# Nanobody edits against an Hpt domain-containing protein

Target, an Hpt domain-containing protein from uncultured Eubacterium sp.: MQIKEFYGVIGSDYQKVFARLCSNAIITKFVKAFLQDESYCNFISEYKKGNLEDAFRAVHMFKGLCLNLGFENLSQSSIEITKALRGGKNDVTPQMIEKLTKDYNFVVENIKNIDD

Starting nanobody, numbered sequentially along its chain: QVQLQESGGGLVAAGGSLRLSCAASGNISGILLMGWYRQAPGKERELVASIFNYDDLDYADSVKGRFTISRDNAKNTVYLAMASLKPEDTAVYYCAAASLERSDDEDDYYELRMYWGQGTQVTVSS

A model of the two together, with the target as the first chain:
């Protein structure tokens, strides 16, 4: 599928992203580079270890990446967790982790369907 | 807050060579990608070559083996060495940069923005 169709599939506003980046080729480059991002896995790992400061830094970085790429549902999932960890608190629930992971996997699987 | 200054375009015979330069200035610390796009008359702007994170190179299939992108990090300058030029390479060539800029909005994150040069004409005569 083409990059515009990809955004439609993940329920995100393609036109908002295009207004910032002004090129399908650049958007596609950054979207495909998302598959190499480690911040999601780092968040999961640090959170499971109880390293909440490192978990916060990882999910805050991940949120920024999702916002830049216009992944609207995944941005919302990561914003909720970022807020739940900000300032040293831990208001994260298992349901929030499950939602983040579901939203992440959905984006990753659909990136694999973008034409070269 | 990023300014791009291009140079090196012109008229060249088929089979000839040109070297384009693009110097970045202003708030350059957030630049993640620099590259070259081109737009031929009646066609859409297309990626020619790019450098992501200083060492991840990408080329359009139509220019592989003929064009080389490089970067001088000390000068924040990207180059496009064009060899074996063909009439179909005739286009306006644009320098581009993707830069992270601090958001004025919620959650104090950096926003990715695209900057373009003014363009330089490359004309390849048969």
């Amino acid at each position: 599928m083409q990059i515009k169709e990809f955004y439609g599939v993940i329920g995100s506003d393609y036109q908002k992203v295009f207004a910032r980046l002004c090129s399908n080729a650049i958007i596609t480059k950054f979207v495909k580079a998302f598959l190499q991002d480690e911040s999601y896995c780092n968040f999961i790992s640090e959170y499971k270890k109880g390293n909440l400061e490192d978990a916060f830094r990882a999910v805050h970085m991940f949120k920024g990446l999702c916002l830049n790429l216009g992944f609207e549902n995944l941005s919302q999932s990561s914003i909720e967790i970022t807020k739940a960890l900000r300032g040293g608190k831990n208001d994260v629930t298992p349901q929030m982790i499950e939602k983040l992971t579901k939203d992440y996997n959905f984006v990753v699987e659909n990136i694999k369907n973008i034409d070269d | 807050q990023v300014q791009l200054q291009e140079s090196g375009g012109g008229l060249v015979a088929a089979g000839g060579s040109l070297r384009l330069s693009c110097a970045a200035s202003g708030n350059i610390s957030g630049i993640l990608l620099m590259g070259w796009y081109r737009q031929a008359p009646g066609k859409e702007r297309e990626l020619v070559a790019s450098i992501f994170n200083y060492d991840d190179l990408d080329y359009a299939d139509s220019v592989k083996g003929r064009f080389t992108i490089s970067r001088d990090n000390a000068k924040n300058t990207v180059y496009l060495a064009m060899a074996s030029l063909k009439p179909e390479d005739t286009a306006v060539y644009y320098c581009a940069a993707a830069s992270l800029e601090r958001s004025d909005d919620e959650d104090d994150y950096y926003e990715l923005r695209m900057y373009w040069g003014q363009g330089t004409q490359v004309t390849v005569s048969s």

Every structure and outcome here came from a prediction of the interface, not from a laboratory measurement.

## F52Y + M114R

The F52Y + M114R mutant's predicted affinity was lower than that of the starting design. Phe52 in CDR2 had rested against the target's Lys29 and Phe30, and Met114 in CDR3 against its Leu21 and Ile26. The mutant could not be placed reliably. A charge beside those aliphatic residues was a plausible cause, but the edits were not separated.

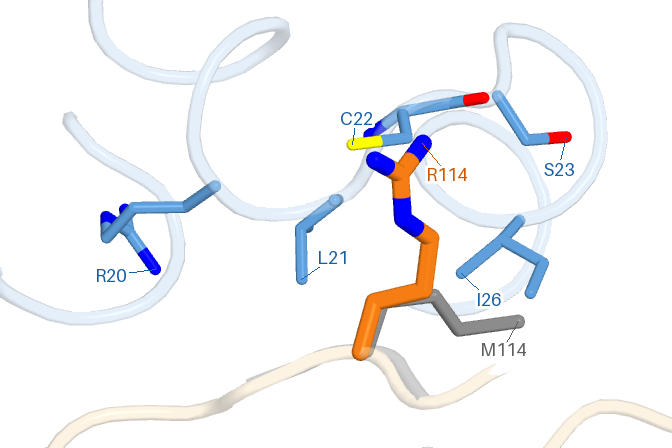
M114R laid onto the earlier pose, with the old side chain gray, the new one orange and target Arg20, Leu21, Cys22, Ser23 and Ile26 blue. Dashes in these pictures mark polar contacts in a single prediction; some don't hold up in repeat predictions, and the text doesn't count them.

## L33Y + R113N

The prediction for L33Y + R113N was essentially no change in affinity, and neither edit was kept. In CDR1, Tyr33 preserved the leucine's contact with target Ile26 and also reached Phe30, so a ring appeared to fit. CDR3 position 113 had no lasting contact in either form.

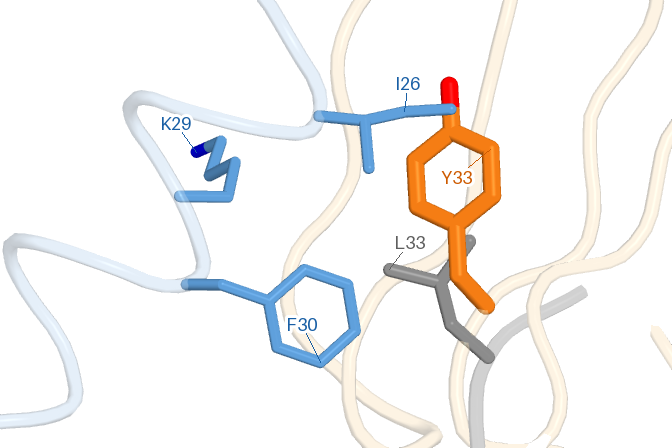
L33Y with target Ile26, Lys29 and Phe30.

## D56Y + E111W

With D56Y + E111W, the complex was predicted to be less stable. Asp56 in CDR2 had formed a salt bridge with target Lys29, which tyrosine cannot make, while Glu111 in CDR3 had only grazed target Arg20 and Asn68. No dependable pose emerged, leaving each edit's share uncertain.

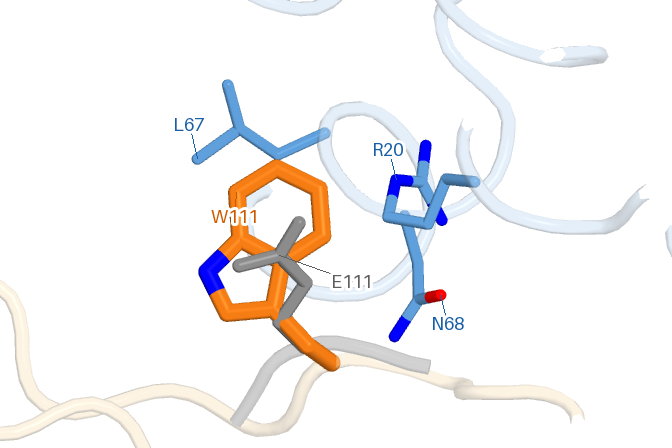
E111W with target Arg20, Leu67 and Asn68.

## Y110E

Y110E was expected to improve binding, and this mutant became the best design so far. Both tyrosine and glutamate at this CDR3 position hydrogen-bonded to target Asn68 through the backbone, so the contacts did not explain the gain. Glutamate may simply have suited an exposed site.

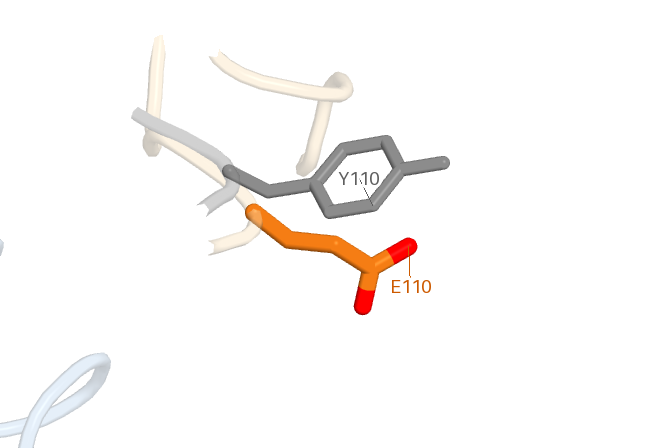
Y110E, with no target residue near enough to draw.

## D56E + L112V

The modelled affinity of D56E + L112V fell far below that of the best design so far, and its pose was unreliable. Leu112 in CDR3 had nestled against the target's Leu21, Phe30 and Asn68, with a backbone hydrogen bond to Asn68. Shorter valine may have underfilled that site, or longer Glu56 may have misaligned the bridge to target Lys29.

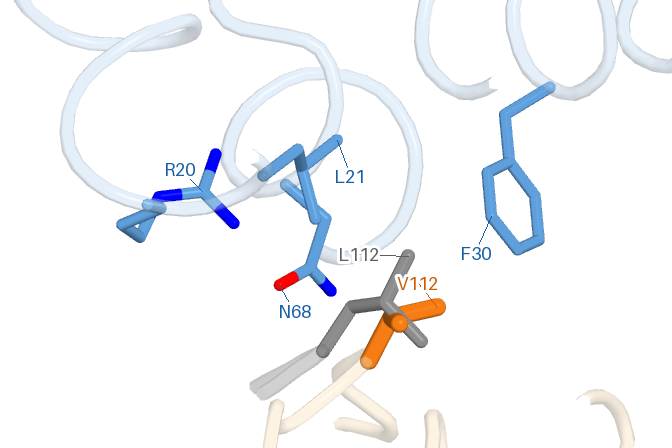
L112V with target Arg20, Leu21, Phe30 and Asn68.

## L33D + L100I

For L33D + L100I, the predicted outcome was a large loss of affinity. In the best design so far, Leu33 lay against target Ile26 and Phe30, while Leu100 in CDR3 only brushed Asn68. The mutant had no trustworthy pose. A carboxylate on that hydrophobic surface seemed the likelier culprit, though it was not tested alone.

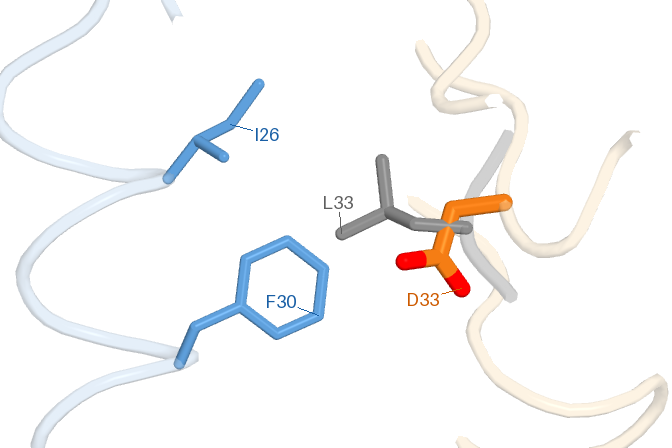
L33D with target Ile26 and Phe30.

## D56Y

Given D56Y alone, the modelled complex was less stable. The salt bridge to target Lys29 disappeared, and tyrosine found no lasting partner. Binder Leu32 and Ala98 also lost target Phe30, and binder Phe52 lost Ala33, suggesting that the bridge helped seat the neighboring hydrophobic contacts.

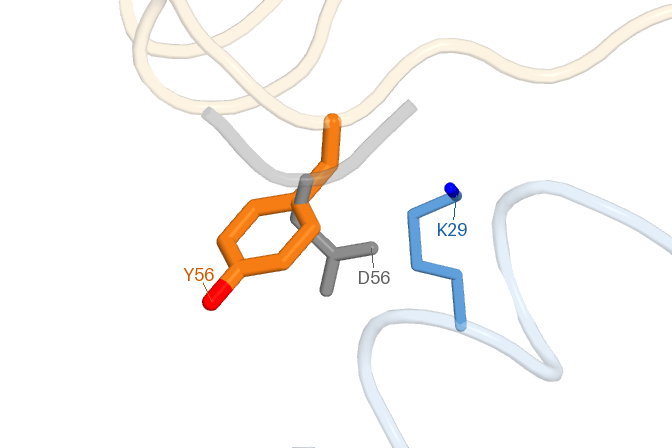
D56Y with target Lys29.

## D58E + L112W

D58E + L112W was expected to weaken binding. Glu58 in CDR2 retained the aspartate's salt bridge to target Lys29 and added contact with Ala25. Trp112 held target Phe30 and Asn68 but exchanged Leu21 for Leu69. Binder Leu32 lost target Phe30, Phe52 lost Lys29, and framework Tyr37 moved from Ser23 to Leu21 and Cys22. The bulky indole may have forced this rearrangement.

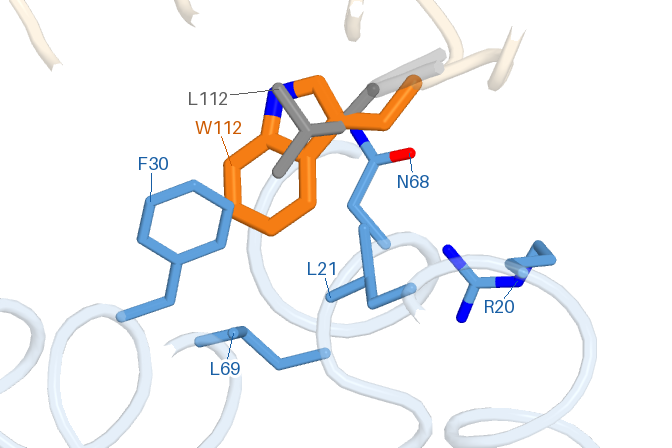
L112W with target Arg20, Leu21, Phe30, Asn68 and Leu69.

## F52H + L112E

Computed affinity for F52H + L112E was far lower than for the best design so far, with no credible pose. Binder Phe52 had covered target Lys29, Phe30 and Ala33, and Leu112 had also met Phe30. Making both more polar probably left that hydrophobic surface poorly matched.

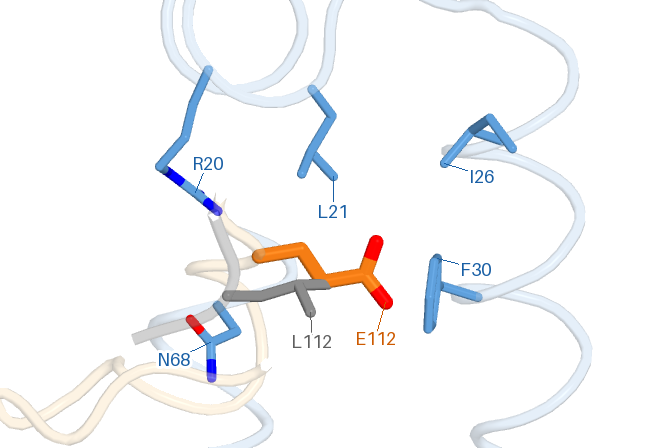
L112E laid onto the earlier pose, with target Arg20, Leu21, Ile26, Phe30 and Asn68.

## Y109E + L112R

The forecast for Y109E + L112R was a loss of affinity. Tyr109 in CDR3 had lain over target Gly64, Leu67 and Asn68, whereas glutamate made no persistent contact. Arg112 still touched Asn68 but lost Leu21, Phe30 and the backbone hydrogen bond. The pose shifted, suggesting that these charged side chains were poor substitutes for the nonpolar packing.

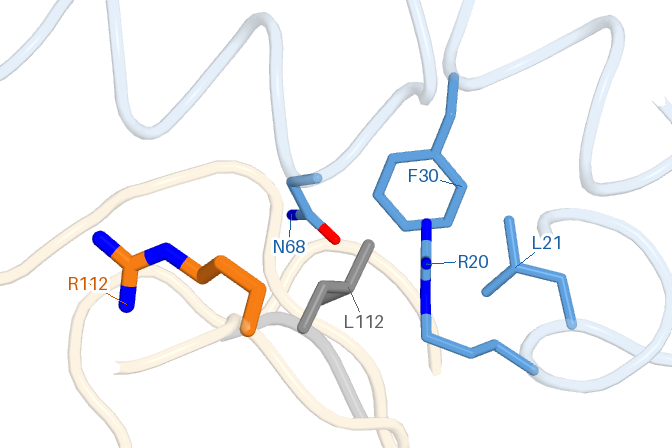
L112R with target Arg20, Leu21, Phe30 and Asn68.

## E106D + R113K

With E106D + R113K, the complex was predicted to be about as stable as before, and the pair was not kept. Both CDR3 edits preserved charge, and neither position engaged the target consistently before or after.

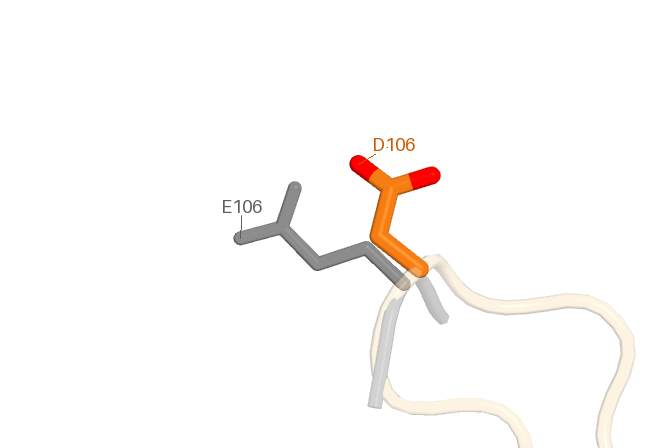
E106D, with no target residue near enough to draw.

## L100Q + D108N

L100Q + D108N was expected to weaken binding. Binder position 100 still only skimmed target Asn68. In CDR3, Asp108's backbone hydrogen bond to target His60 gave way to a faint contact from asparagine. That loss, with nothing gained in exchange, may have contributed.

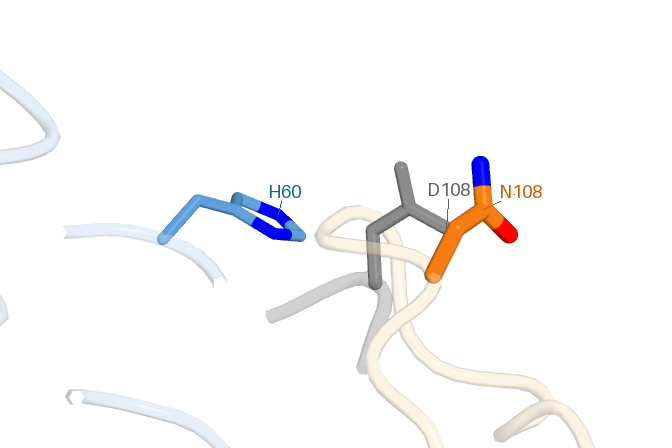
D108N with target His60.

## E101D + D108P

Predicted affinity for E101D + D108P exceeded that of the best design so far, so both edits joined Y110E. CDR3 position 101 remained without a steady partner. Pro108 also gave up the backbone hydrogen bond to target His60, but this time binder Asp107 gained a hydrogen bond to that histidine. Proline may have stiffened the loop favorably, although its effect was not isolated.

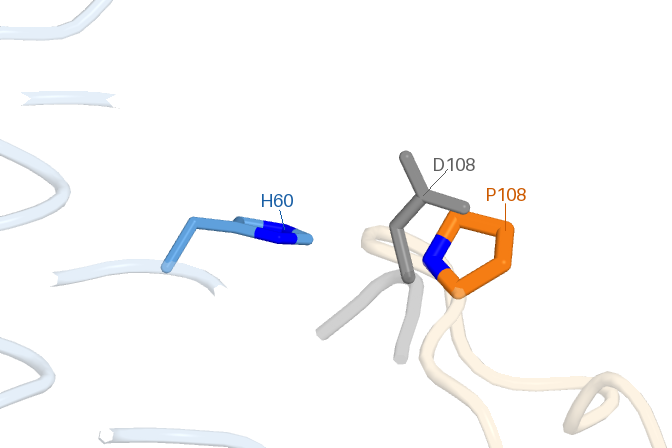
D108P with target His60.

## D107Y + E111Q

For D107Y + E111Q, the computed outcome was a loss of affinity. Asp107 in CDR3 had formed salt bridges with target Lys63 and Arg86. Tyrosine instead leaned on Phe56 and His60, bonding to the latter through its backbone, while binder Tyr109 traded Leu67 for His60. Position 111 still only grazed target Asn68. The new packing apparently could not repay the lost charge pairing.

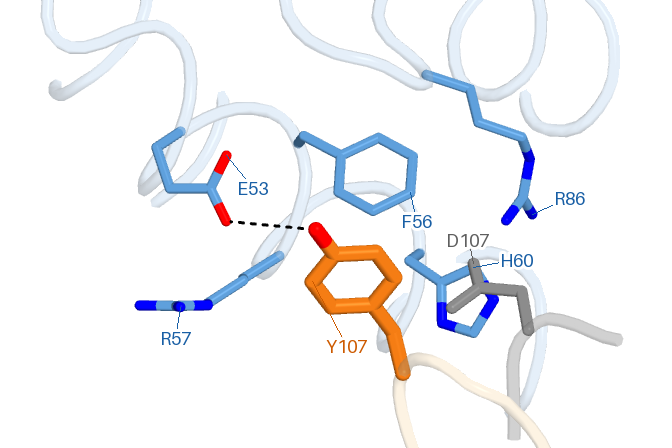
D107Y, with the old binder laid onto the new pose, near target Glu53, Phe56, Arg57, His60 and Arg86.

## Y109H + E111S

With Y109H + E111S, the modelled complex was much less stable. His109 kept the tyrosine's contact with target Gly64 but lost Leu67, while position 111 stayed marginal. Glycine leaves room for a broad ring to lie against a helix, and the smaller, more polar imidazole probably covered that surface poorly.

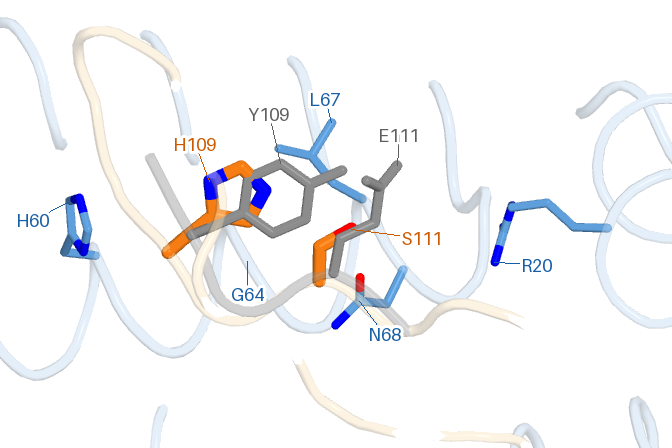
Y109H + E111S with target Arg20, His60, Gly64, Leu67 and Asn68.

## P108T + Y109R

P108T + Y109R was expected to weaken binding sharply. Arg109 lost target Gly64 and scarcely reached Leu67. Thr108 lost proline's light touch on target His60, and binder Asp107's hydrogen bond to His60 vanished. Both ring packing and loop shape may have suffered.

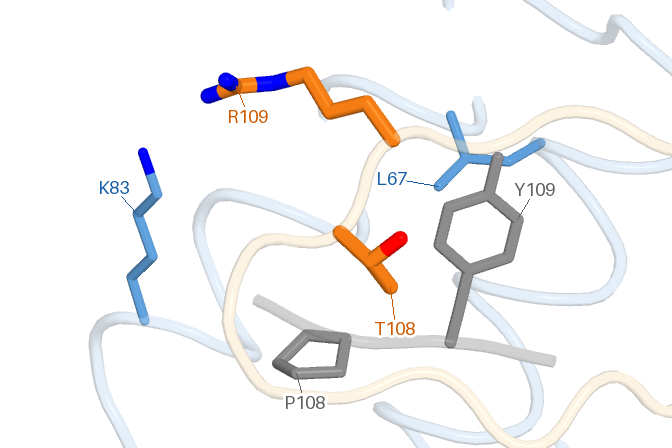
P108T + Y109R, with the old binder laid onto the new pose, near target Leu67 and Lys83.

## F52Y + A98I

F52Y + A98I had higher predicted affinity than the best design so far, and both edits were kept. Tyr52 preserved the contacts with target Lys29 and Phe30. In CDR3, Ala98 had touched only Phe30, whereas isoleucine also reached Leu21 and Ile26, though binder Tyr37 lost Ser23. Fuller hydrophobic packing was the likely benefit, but neither edit was tested alone. Tyrosine's acceptance here also cast suspicion on M114R in the first mutant.

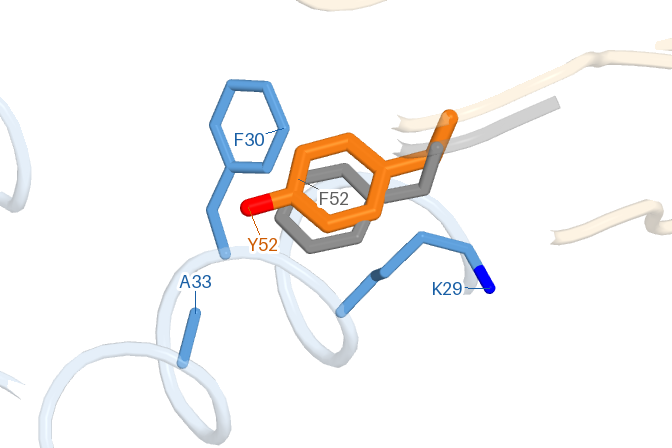
F52Y with target Lys29, Phe30 and Ala33.

## The final design

The best design overall carried F52Y + A98I + E101D + D108P + Y110E. It was predicted to bind far better than the start, with moderate confidence in its interface.

Final sequence: QVQLQESGGGLVAAGGSLRLSCAASGNISGILLMGWYRQAPGKERELVASIYNYDDLDYADSVKGRFTISRDNAKNTVYLAMASLKPEDTAVYYCAAISLDRSDDEDPYEELRMYWGQGTQVTVSS

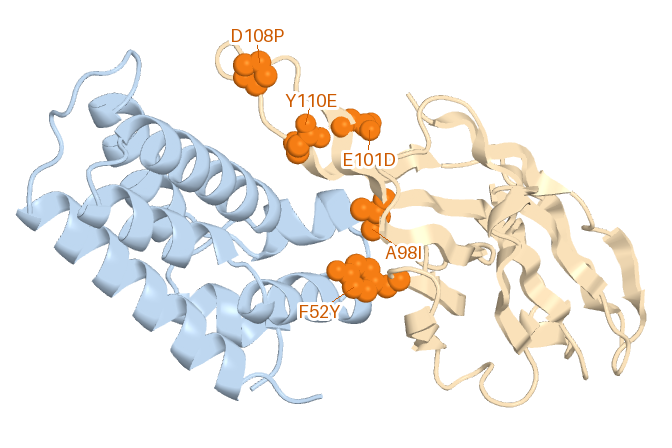
The final complex, with the target pale blue, the binder pale orange and the changed side chains as orange spheres.

## What the predictions favor

The predictions favored nonpolar cover over the target's Leu21, Ile26 and Phe30, supplied by binder Leu33, Tyr52, Ile98, Leu112 and Met114. Framework Tyr37, Leu47 and Trp116 extended that cover toward target Cys22 and Ser23. Binder position 33 tolerated tyrosine, but every mutant replacing Leu112 fared worse, always alongside another edit.

Around this patch, they favored aspartate at binder position 56 for target Lys29, aspartate at 107 for target His60, Lys63 and Arg86, and tyrosine at 109 over target Gly64 and Leu67. The CDR3 backbone at 110 and 112 held target Asn68, with glutamate preferred to tyrosine at 110. Pro108 accompanied a gain, while binder positions 106 and 113 seemed indifferent to the edits tried.

The changes to avoid, on these predictions, were charges within the hydrophobic patch, aromatic replacements for the salt-bridging aspartates, and smaller or charged substitutes for Tyr109.